# Designing a minibinder against a YCII-related domain

The target is a YCII-related domain-containing protein from Actinomycetes. Its site spans helices, strands and loops, mixing hydrophobic patches with acidic side chains.

Target sequence, possibly one domain of the protein: MKYILLAYTNKADWDSVDIESPEFLAMCQFYEDLGKELTESGEFVATEGLAHPSLTTTVRKGEGGAVAVDGPYAESKEVLASYAIVDTASHDRAVEIAARIAEAVGDTIEIRPIPDGAEGSVPADGAAPAGS

Starting binder, 93 residues: GIKELEKLAKEFAKDPKKVQEVLKALRKLIEKPLSKKEFEEILKIAKKVLERLKEVIEEGKKNGEMILPRNPQVEFVEKIIKKAKKKLGIKNN

Modelled complex:
Amino acid sequence: MKYILLAYTNKADWDSVDIESPEFLAMCQFYEDLGKELTESGEFVATEGLAHPSLTTTVRKGEGGAVAVDGPYAESKEVLASYAIVDTASHDRAVEIAARIAEAVGDTIEIRPIPDGAEGSVPADGAAPAGS
Amino acid sequence: GIKELEKLAKEFAKDPKKVQEVLKALRKLIEKPLSKKEFEEILKIAKKVLERLKEVIEEGKKNGEMILPRNPQVEFVEKIIKKAKKKLGIKNN
Repeated sequence: MKYILLAYTNKADWDSVDIESPEFLAMCQFYEDLGKELTESGEFVATEGLAHPSLTTTVRKGEGGAVAVDGPYAESKEVLASYAIVDTASHDRAVEIAARIAEAVGDTIEIRPIPDGAEGSVPADGAAPAGS
Repeated sequence: GIKELEKLAKEFAKDPKKVQEVLKALRKLIEKPLSKKEFEEILKIAKKVLERLKEVIEEGKKNGEMILPRNPQVEFVEKIIKKAKKKLGIKNN
């Protein structure tokens, strides 16, 4: 089953990151090693890093139509920084991967299953969809 | 100097593991008092570094490396480019 891993980081830590620090370099090495592992196991699907949260626009339904507002949906000390999608045999395996990320980099990881096709569906065999 | 930065940028273009050396060289140079000509040289090199860095990141995402980066290396180089453009009187997009 596919799971989205939503990585939340402390905003102050993001704003103060030192790209020359041993801690930053160790984090980069961890992500490289984990990515290679998940690719070799066939569990890796996708990942993206997001722009700084100051570039967020929130769009909501208003009384007179849709309204776009600068800033995140909810104010928080932890901000969404990146995501990954993994295809694992179980929820426990997705939690294990997320726990390794949280331990190594200090992010909080939110995990949610991605149903295959209809809502509540589970992939029958984990095979990639045919077609395009 | 700028000659050293250019050498490191060429090395980084060939070997992504050299990223930290080129970023350190950029930071050291941009912290110094610089001539307009030196800002022109840094802008040219920094744009090439940025382009290559984005390619490396895209390759890493495609190759299954989980770069959960918040992209601070990209942000750093973009800040340098903006600073150089400002000093040269070039408007940002």

The binder's second helix meets target Ile19, Glu20 and Leu25, its third reaches Thr47 and Glu48, and its fourth lies across Phe24, Met27 and Tyr31. All structures and effects on binding here come from computation, not experiment.

Every mutation is in the binder. Each mutant is built on and compared with the reference, the best design up to that point.

## 1. Position 71

The binder receives methionine in place of Asn71, and the predicted result is stronger binding. Asparagine only grazes target Gly49, whereas methionine packs against it. Glycine leaves the strand's surface open, which plausibly suits a longer, nonpolar side chain. This mutant becomes the reference.

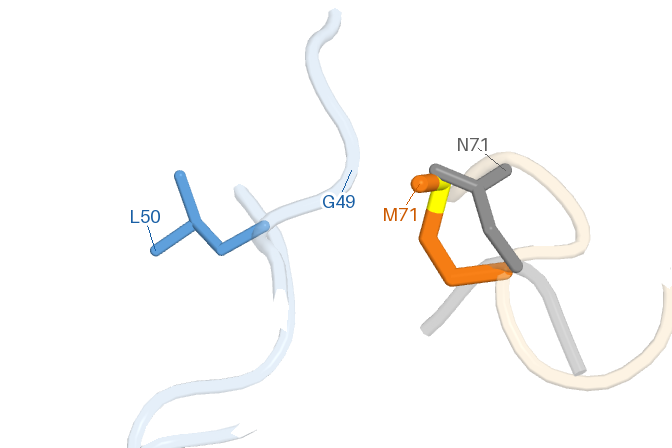
Methionine in place of Asn71 near Gly49 and Leu50, with the old side chain gray, the new one orange and target residues blue. Here and below, any dashes link polar atoms that lie close in one sampled model; the text counts only contacts that most of the models share.

## 2. Positions 61 and 69

With histidine in place of Lys61 and lysine in place of Pro69, modelled binding moves downward. His61 still rests on target Thr47 and Glu48, but trades the salt bridge to Glu48 for a hydrogen bond. Residue 69 leaves target Thr47, Glu48 and Gly49 for Tyr31, and the backbone of binder Gly64 loses hydrogen bonds to target Lys36 and Thr39. Either mutation could be responsible, and neither is kept.

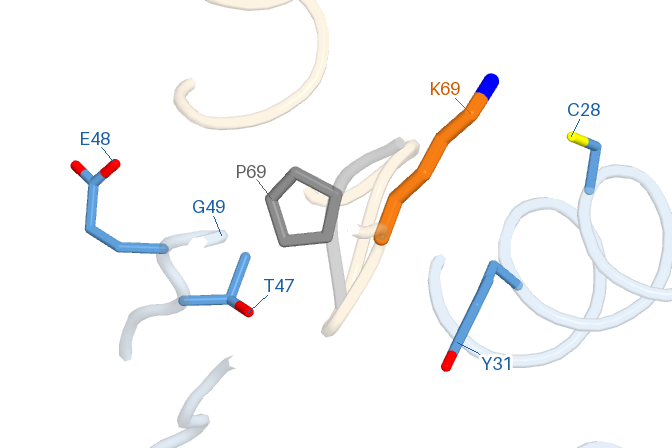
Lysine in place of Pro69, with target Cys28, Tyr31, Thr47, Glu48 and Gly49.

## 3. Positions 68 and 72

Given alanine in place of Leu68 and phenylalanine in place of Pro72, the binder is expected to hold the target more tightly. Ala68 keeps only target Tyr31 from leucine's broad set of contacts. Phe72 retains proline's partners, target Val17 and Phe24, and adds Trp14 and Met27, a hydrophobic cluster well suited to an aromatic ring.

The binder also shifts, bringing its Met66 onto target Tyr31, Leu34 and Gly35. The credit cannot be divided between the mutations, and both enter the reference.

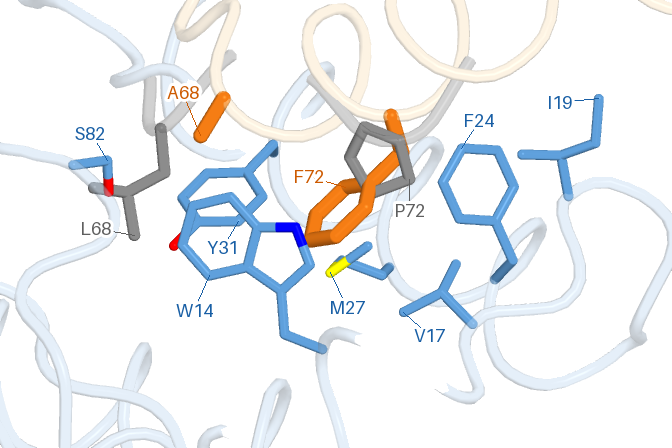
Alanine in place of Leu68 and phenylalanine in place of Pro72, with target Trp14, Val17, Phe24, Met27, Tyr31 and Ser82.

## 4. Positions 61 and 69

On the new reference, histidine in place of Lys61 and lysine in place of Pro69 greatly weaken the predicted association. His61 has just a hydrogen bond to target Glu48, without lysine's packing or salt bridge. Pro69 in this reference sits on target Phe24, Met27, Cys28 and Tyr31. Lysine there gains a salt bridge to target Asp107 but gives up Cys28, while binder Phe72 loses target Met27. The new charge pair apparently cannot make up for the lost packing, and the reference stands.

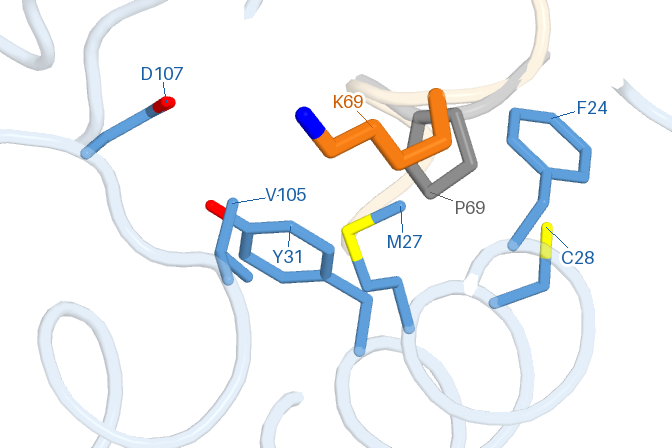
Lysine in place of Pro69, with target Phe24, Met27, Cys28, Tyr31 and Asp107.

## 5. Positions 27 and 72

The binder takes tyrosine in place of both Arg27 and Phe72, and the computed consequence is impaired binding. Arginine forms salt bridges with target Asp18 and Glu20, while Tyr27 finds no lasting partner. Tyr72 touches the same residues as phenylalanine. That points toward position 27, though a cost from the hydroxyl at 72 cannot be excluded. Both mutations are dropped.

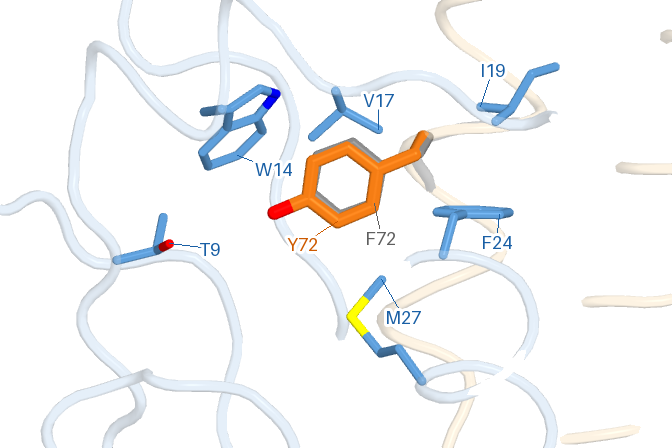
Tyrosine in place of Phe72, with target Trp14, Val17, Ile19, Phe24 and Met27.

## 6. Positions 32, 35 and 69

Predicted binding falls with methionine in place of Lys32, proline in place of Ser35 and lysine in place of Pro69. Binder loop positions 32 and 35 make no stable contact with the target before or after. Lys69 again exchanges target Cys28 for a salt bridge to Asp107, and binder Phe72 again loses target Met27. Binder Glu65 also approaches the like charge of target Glu32. The recurring losses suggest that lysine fits poorly at 69, without isolating it. The reference is unchanged.

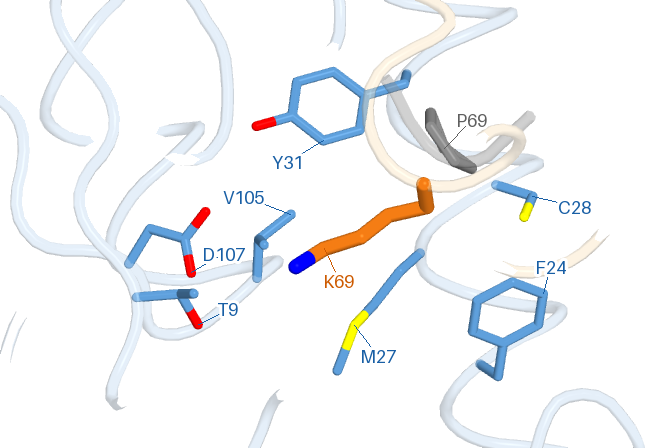
Lysine in place of Pro69, with target Phe24, Met27, Cys28, Tyr31, Val105 and Asp107.

## 7. Positions 20 and 67

With leucine in place of both Gln20 and Ile67, the binder is expected to bind far less tightly. Leu20 packs on target Glu20 and Leu25, but cannot reproduce glutamine's hydrogen bond to the backbone of target Ile19. Leu67 gives up isoleucine's contact with target Glu48 and only brushes Thr47. Either loss may matter, and the mutant is set aside.

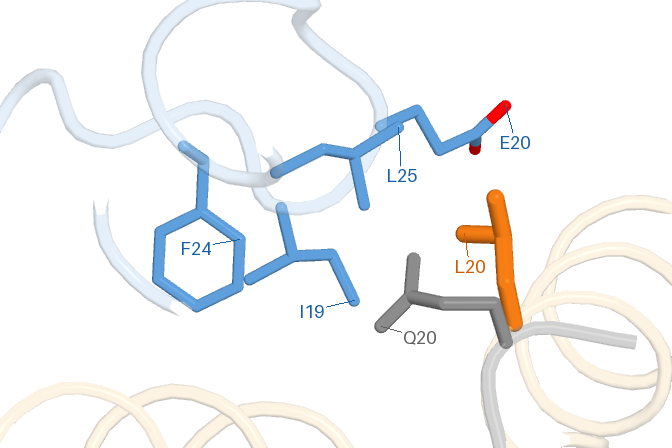
Leucine in place of Gln20, with target Ile19, Glu20, Phe24 and Leu25.

## 8. Positions 20 and 71

Lysine in place of Gln20 and tyrosine in place of Met71 sharply weaken the modelled association. Lys20 keeps target Leu25 but lacks the bond to the Ile19 backbone. Tyr71 stays on target Gly49 and adds a hydrogen bond to Glu48. Elsewhere, binder Ala68, Phe72 and Glu75 lose target Tyr31, Met27 and Trp14, respectively, hinting that the larger ring unsettles the fourth helix. Neither mutation is retained.

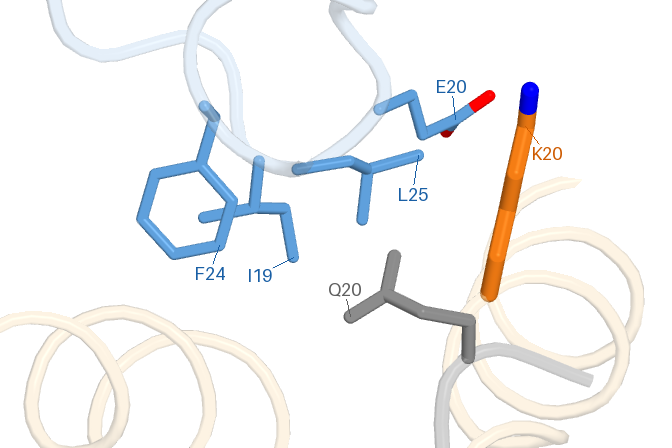
Lysine in place of Gln20, with target Ile19, Glu20, Phe24 and Leu25.

## 9. Positions 24, 61 and 67

This mutant has alanine in place of Lys24, histidine in place of Lys61 and leucine in place of Ile67. The predicted effect is enhanced binding. Ala24 keeps little of lysine's contact with target Glu20. His61 loses the salt bridge but still packs on target Thr47 and Glu48, and hydrogen-bonds to the Thr47 backbone. Leu67 moves from target Glu48 to Glu32.

In the binder's loop, Gly64 regains its bond to target Thr39 and Met66 adds target Phe44 and Thr47, so better seating of the loop may explain the gain. His61 and Leu67 both appeared in weaker mutants, suggesting that context matters. All three mutations pass into the reference.

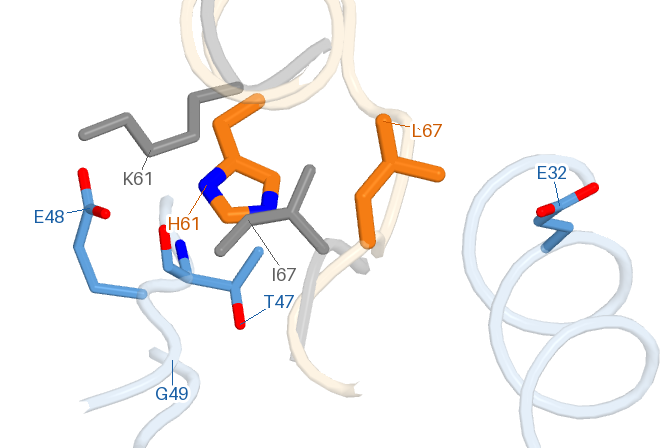
Histidine in place of Lys61 and leucine in place of Ile67, with target Glu32, Thr47, Glu48 and Gly49.

## 10. Positions 61, 69 and 72

Computed binding drops steeply with lysine in place of His61, tyrosine in place of Pro69 and lysine in place of Phe72. Lys61 restores the salt bridge to target Glu48 but loses Thr47. Tyr69 touches target Phe24 instead of Met27, Cys28 and Tyr31. Lys72 also loses target Met27 and brings a charge into a hydrophobic cluster. The losses probably add up, and the reference stays.

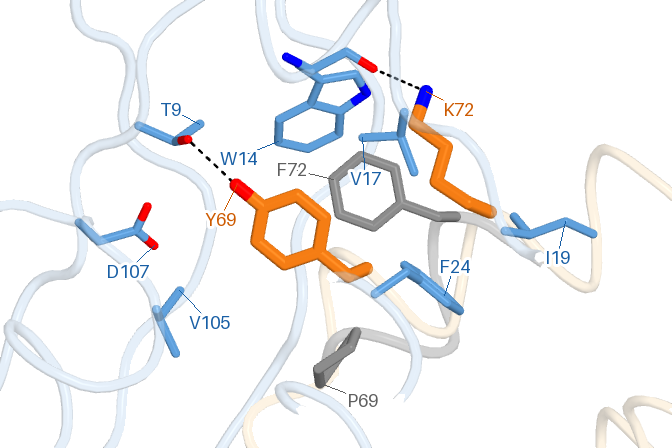
Tyrosine in place of Pro69 and lysine in place of Phe72, with target Trp14, Val17, Ile19 and Phe24.

## 11. Positions 24 and 67

Carrying methionine in place of Ala24 and asparagine in place of Leu67, the binder is predicted to bind less tightly. Met24 restores packing on target Glu20, but Asn67 leaves target Glu32 and scarcely reaches Thr47. Binder Met66 loses target Thr47, and binder Arg70 loses its salt bridge to target Glu32. A disturbed loop seems the likelier cause, and both mutations are discarded.

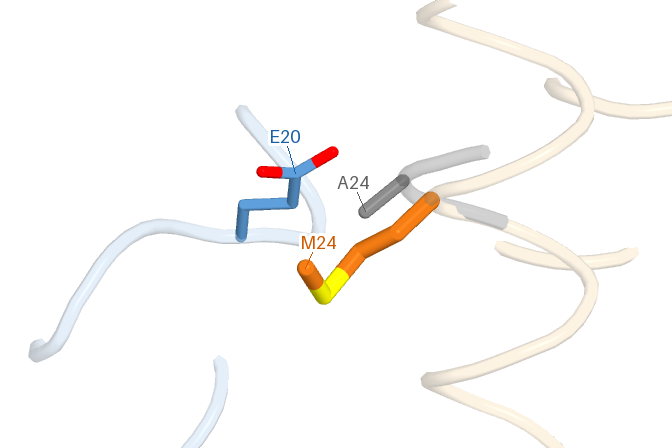
Methionine in place of Ala24, beside target Glu20.

## 12. Position 75

Lysine in place of Glu75 greatly weakens the predicted association. Glutamate hydrogen-bonds to target Trp14 and packs on His52, and lysine replaces both contacts with a salt bridge to target Asp15. Lysine cannot accept a hydrogen bond from the tryptophan, which may be why the exchange is so costly. Glu75 stays.

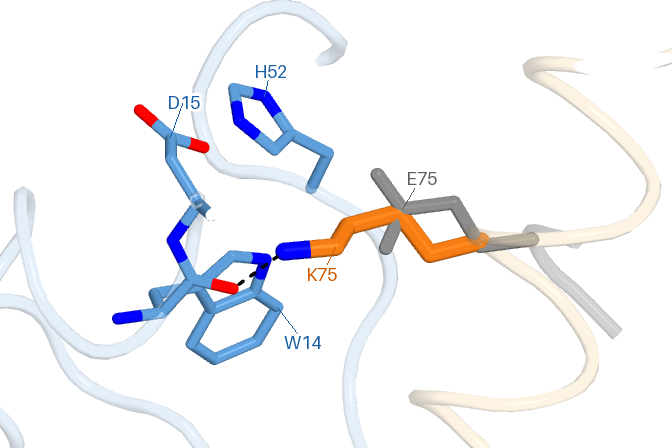
Lysine in place of Glu75, with target Trp14, Asp15 and His52.

## 13. Position 72

The mutation is leucine in place of Phe72, and the model's outcome is impaired binding. Leucine keeps target Trp14, Val17 and Phe24 but loses Met27. Hydrophobicity alone seems insufficient here, with the ring's size and shape filling the cluster better. Phe72 is retained.

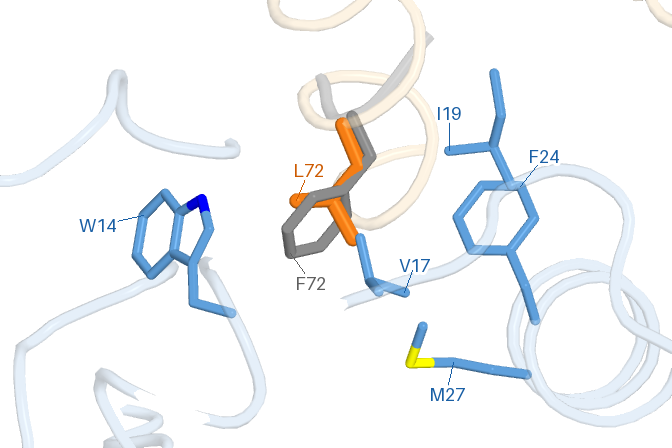
Leucine in place of Phe72, with target Trp14, Val17, Ile19, Phe24 and Met27.

## 14. Position 27

With tyrosine in place of Arg27 as the only mutation, predicted binding moves sharply downward. The model cannot place this mutant reliably, so its contacts are unknown. Neutral tyrosine cannot form arginine's salt bridges to target Asp18 and Glu20, suggesting that they help anchor the second helix. Arg27 stays.

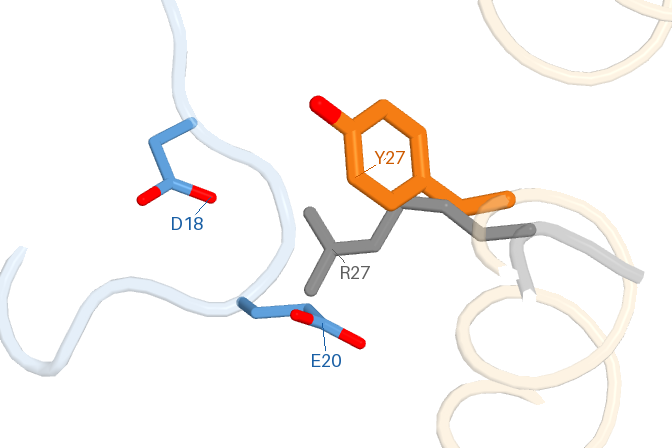
Tyrosine in place of Arg27, with target Asp18 and Glu20.

## 15. Positions 64, 67 and 70

Given leucine in place of Gly64, valine in place of Leu67 and glutamate in place of Arg70, the binder is expected to bind much more weakly. No dependable arrangement of the complex emerges. In the reference, Gly64 bonds to target Thr39, Leu67 packs on target Glu32, and Arg70 touches target Cys28 and pairs with Glu32. Glutamate could turn that attraction into repulsion, but the three effects cannot be separated. None is kept.

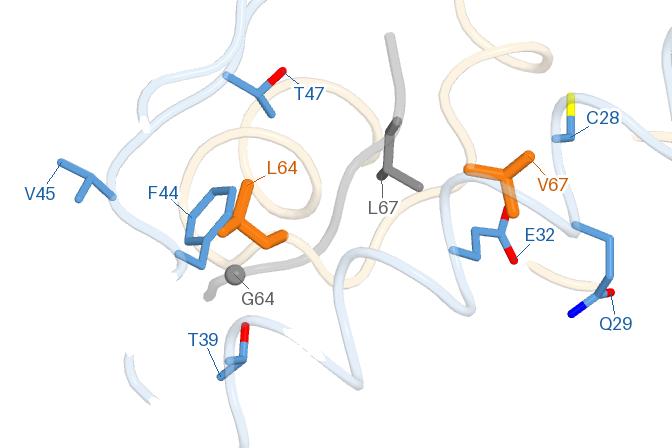
Leucine in place of Gly64 and valine in place of Leu67, overlaid on the reference's pose, with target Glu32, Thr39, Phe44 and Thr47.

## 16. Positions 23 and 75

Serine in place of Leu23 and lysine in place of Glu75 severely weaken the computed association, and the binder's placement is uncertain. Serine is probably too small and polar to replace leucine's packing on target Ile19. However, Lys75 alone already carries a large predicted penalty, so serine's share is unknown. The reference holds.

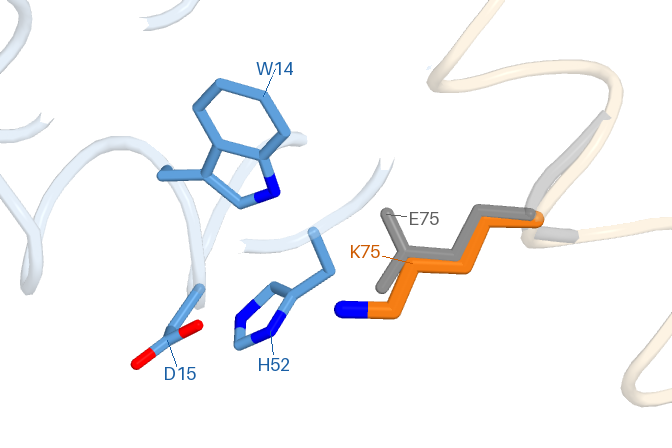
Lysine in place of Glu75, with target Trp14, Asp15 and His52.

## 17. Position 64

The binder receives leucine in place of Gly64, and a large predicted impairment follows. Leucine packs on target Phe44, but the backbone bond to Thr39 disappears and the binder shifts. Its His61 loses target Thr47, and its Arg70 loses the salt bridge to target Glu32. The loop probably needs glycine's small size or flexibility, and Gly64 is kept.

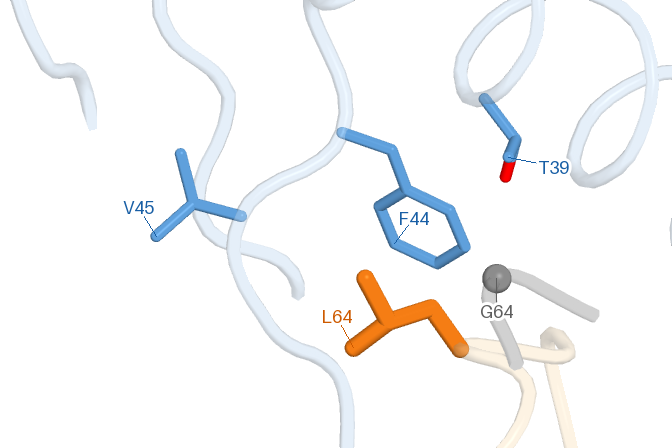
Leucine in place of Gly64, with target Thr39, Phe44 and Val45.

## 18. Positions 27 and 68

With tyrosine in place of Arg27 and asparagine in place of Ala68, modelled binding falls steeply, leaving no trustworthy structure. Ala68 only skims target Glu48, Gly49 and Ser82 in the reference. Removing arginine's salt bridges could account for the result by itself, so little can be inferred about asparagine. Neither mutation is adopted.

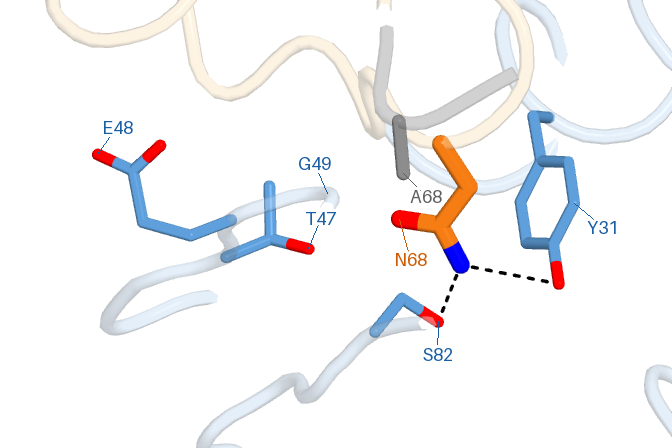
Asparagine in place of Ala68, with target Tyr31, Thr47, Glu48, Gly49 and Ser82.

## The final design

Mutant 9 is the best overall, with a confidently modelled interface and far better predicted binding than the start. It carries Ala24, His61, Leu67, Ala68, Met71 and Phe72.

Final sequence: GIKELEKLAKEFAKDPKKVQEVLAALRKLIEKPLSKKEFEEILKIAKKVLERLKEVIEEGHKNGEMLAPRMFQVEFVEKIIKKAKKKLGIKNN

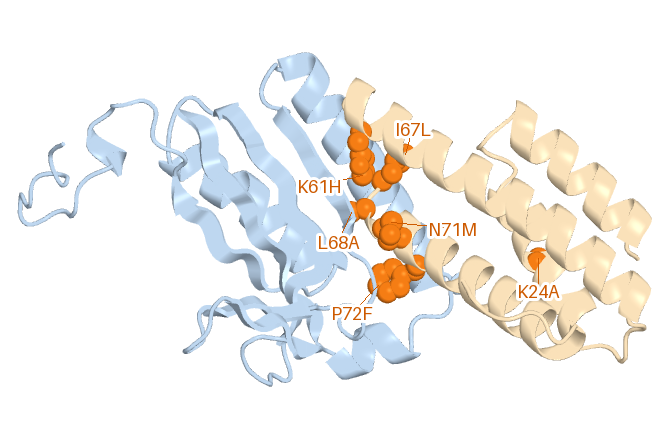
The final complex, with the target pale blue, the binder pale orange and side chains that differ from the start as orange spheres.

## What this target wants

The predictions favor a hydrophobic center on the binder: phenylalanine at 72 against target Trp14, Val17, Phe24 and Met27, methionine at 71 over Gly49 and Leu50, and methionine at 66 among Tyr31, Leu34 and Phe44. Compact proline at 69 also appears suitable, though it is never varied alone.

Around this center, they favor arginine at 27 for target Asp18 and Glu20, glutamate at 75 for Trp14, and glycine at 64 beside Thr39. Support is less direct for binder Gln20 and Arg70, and Ala24, His61, Leu67 and Ala68 are supported only in combination.

The predictions argue against tyrosine at 27, leucine at 64 or 72, and lysine at 75 or, less certainly, 69. Although the site has many acidic residues, mutants that gain a salt bridge while giving up existing packing or hydrogen bonds consistently fare worse in the model.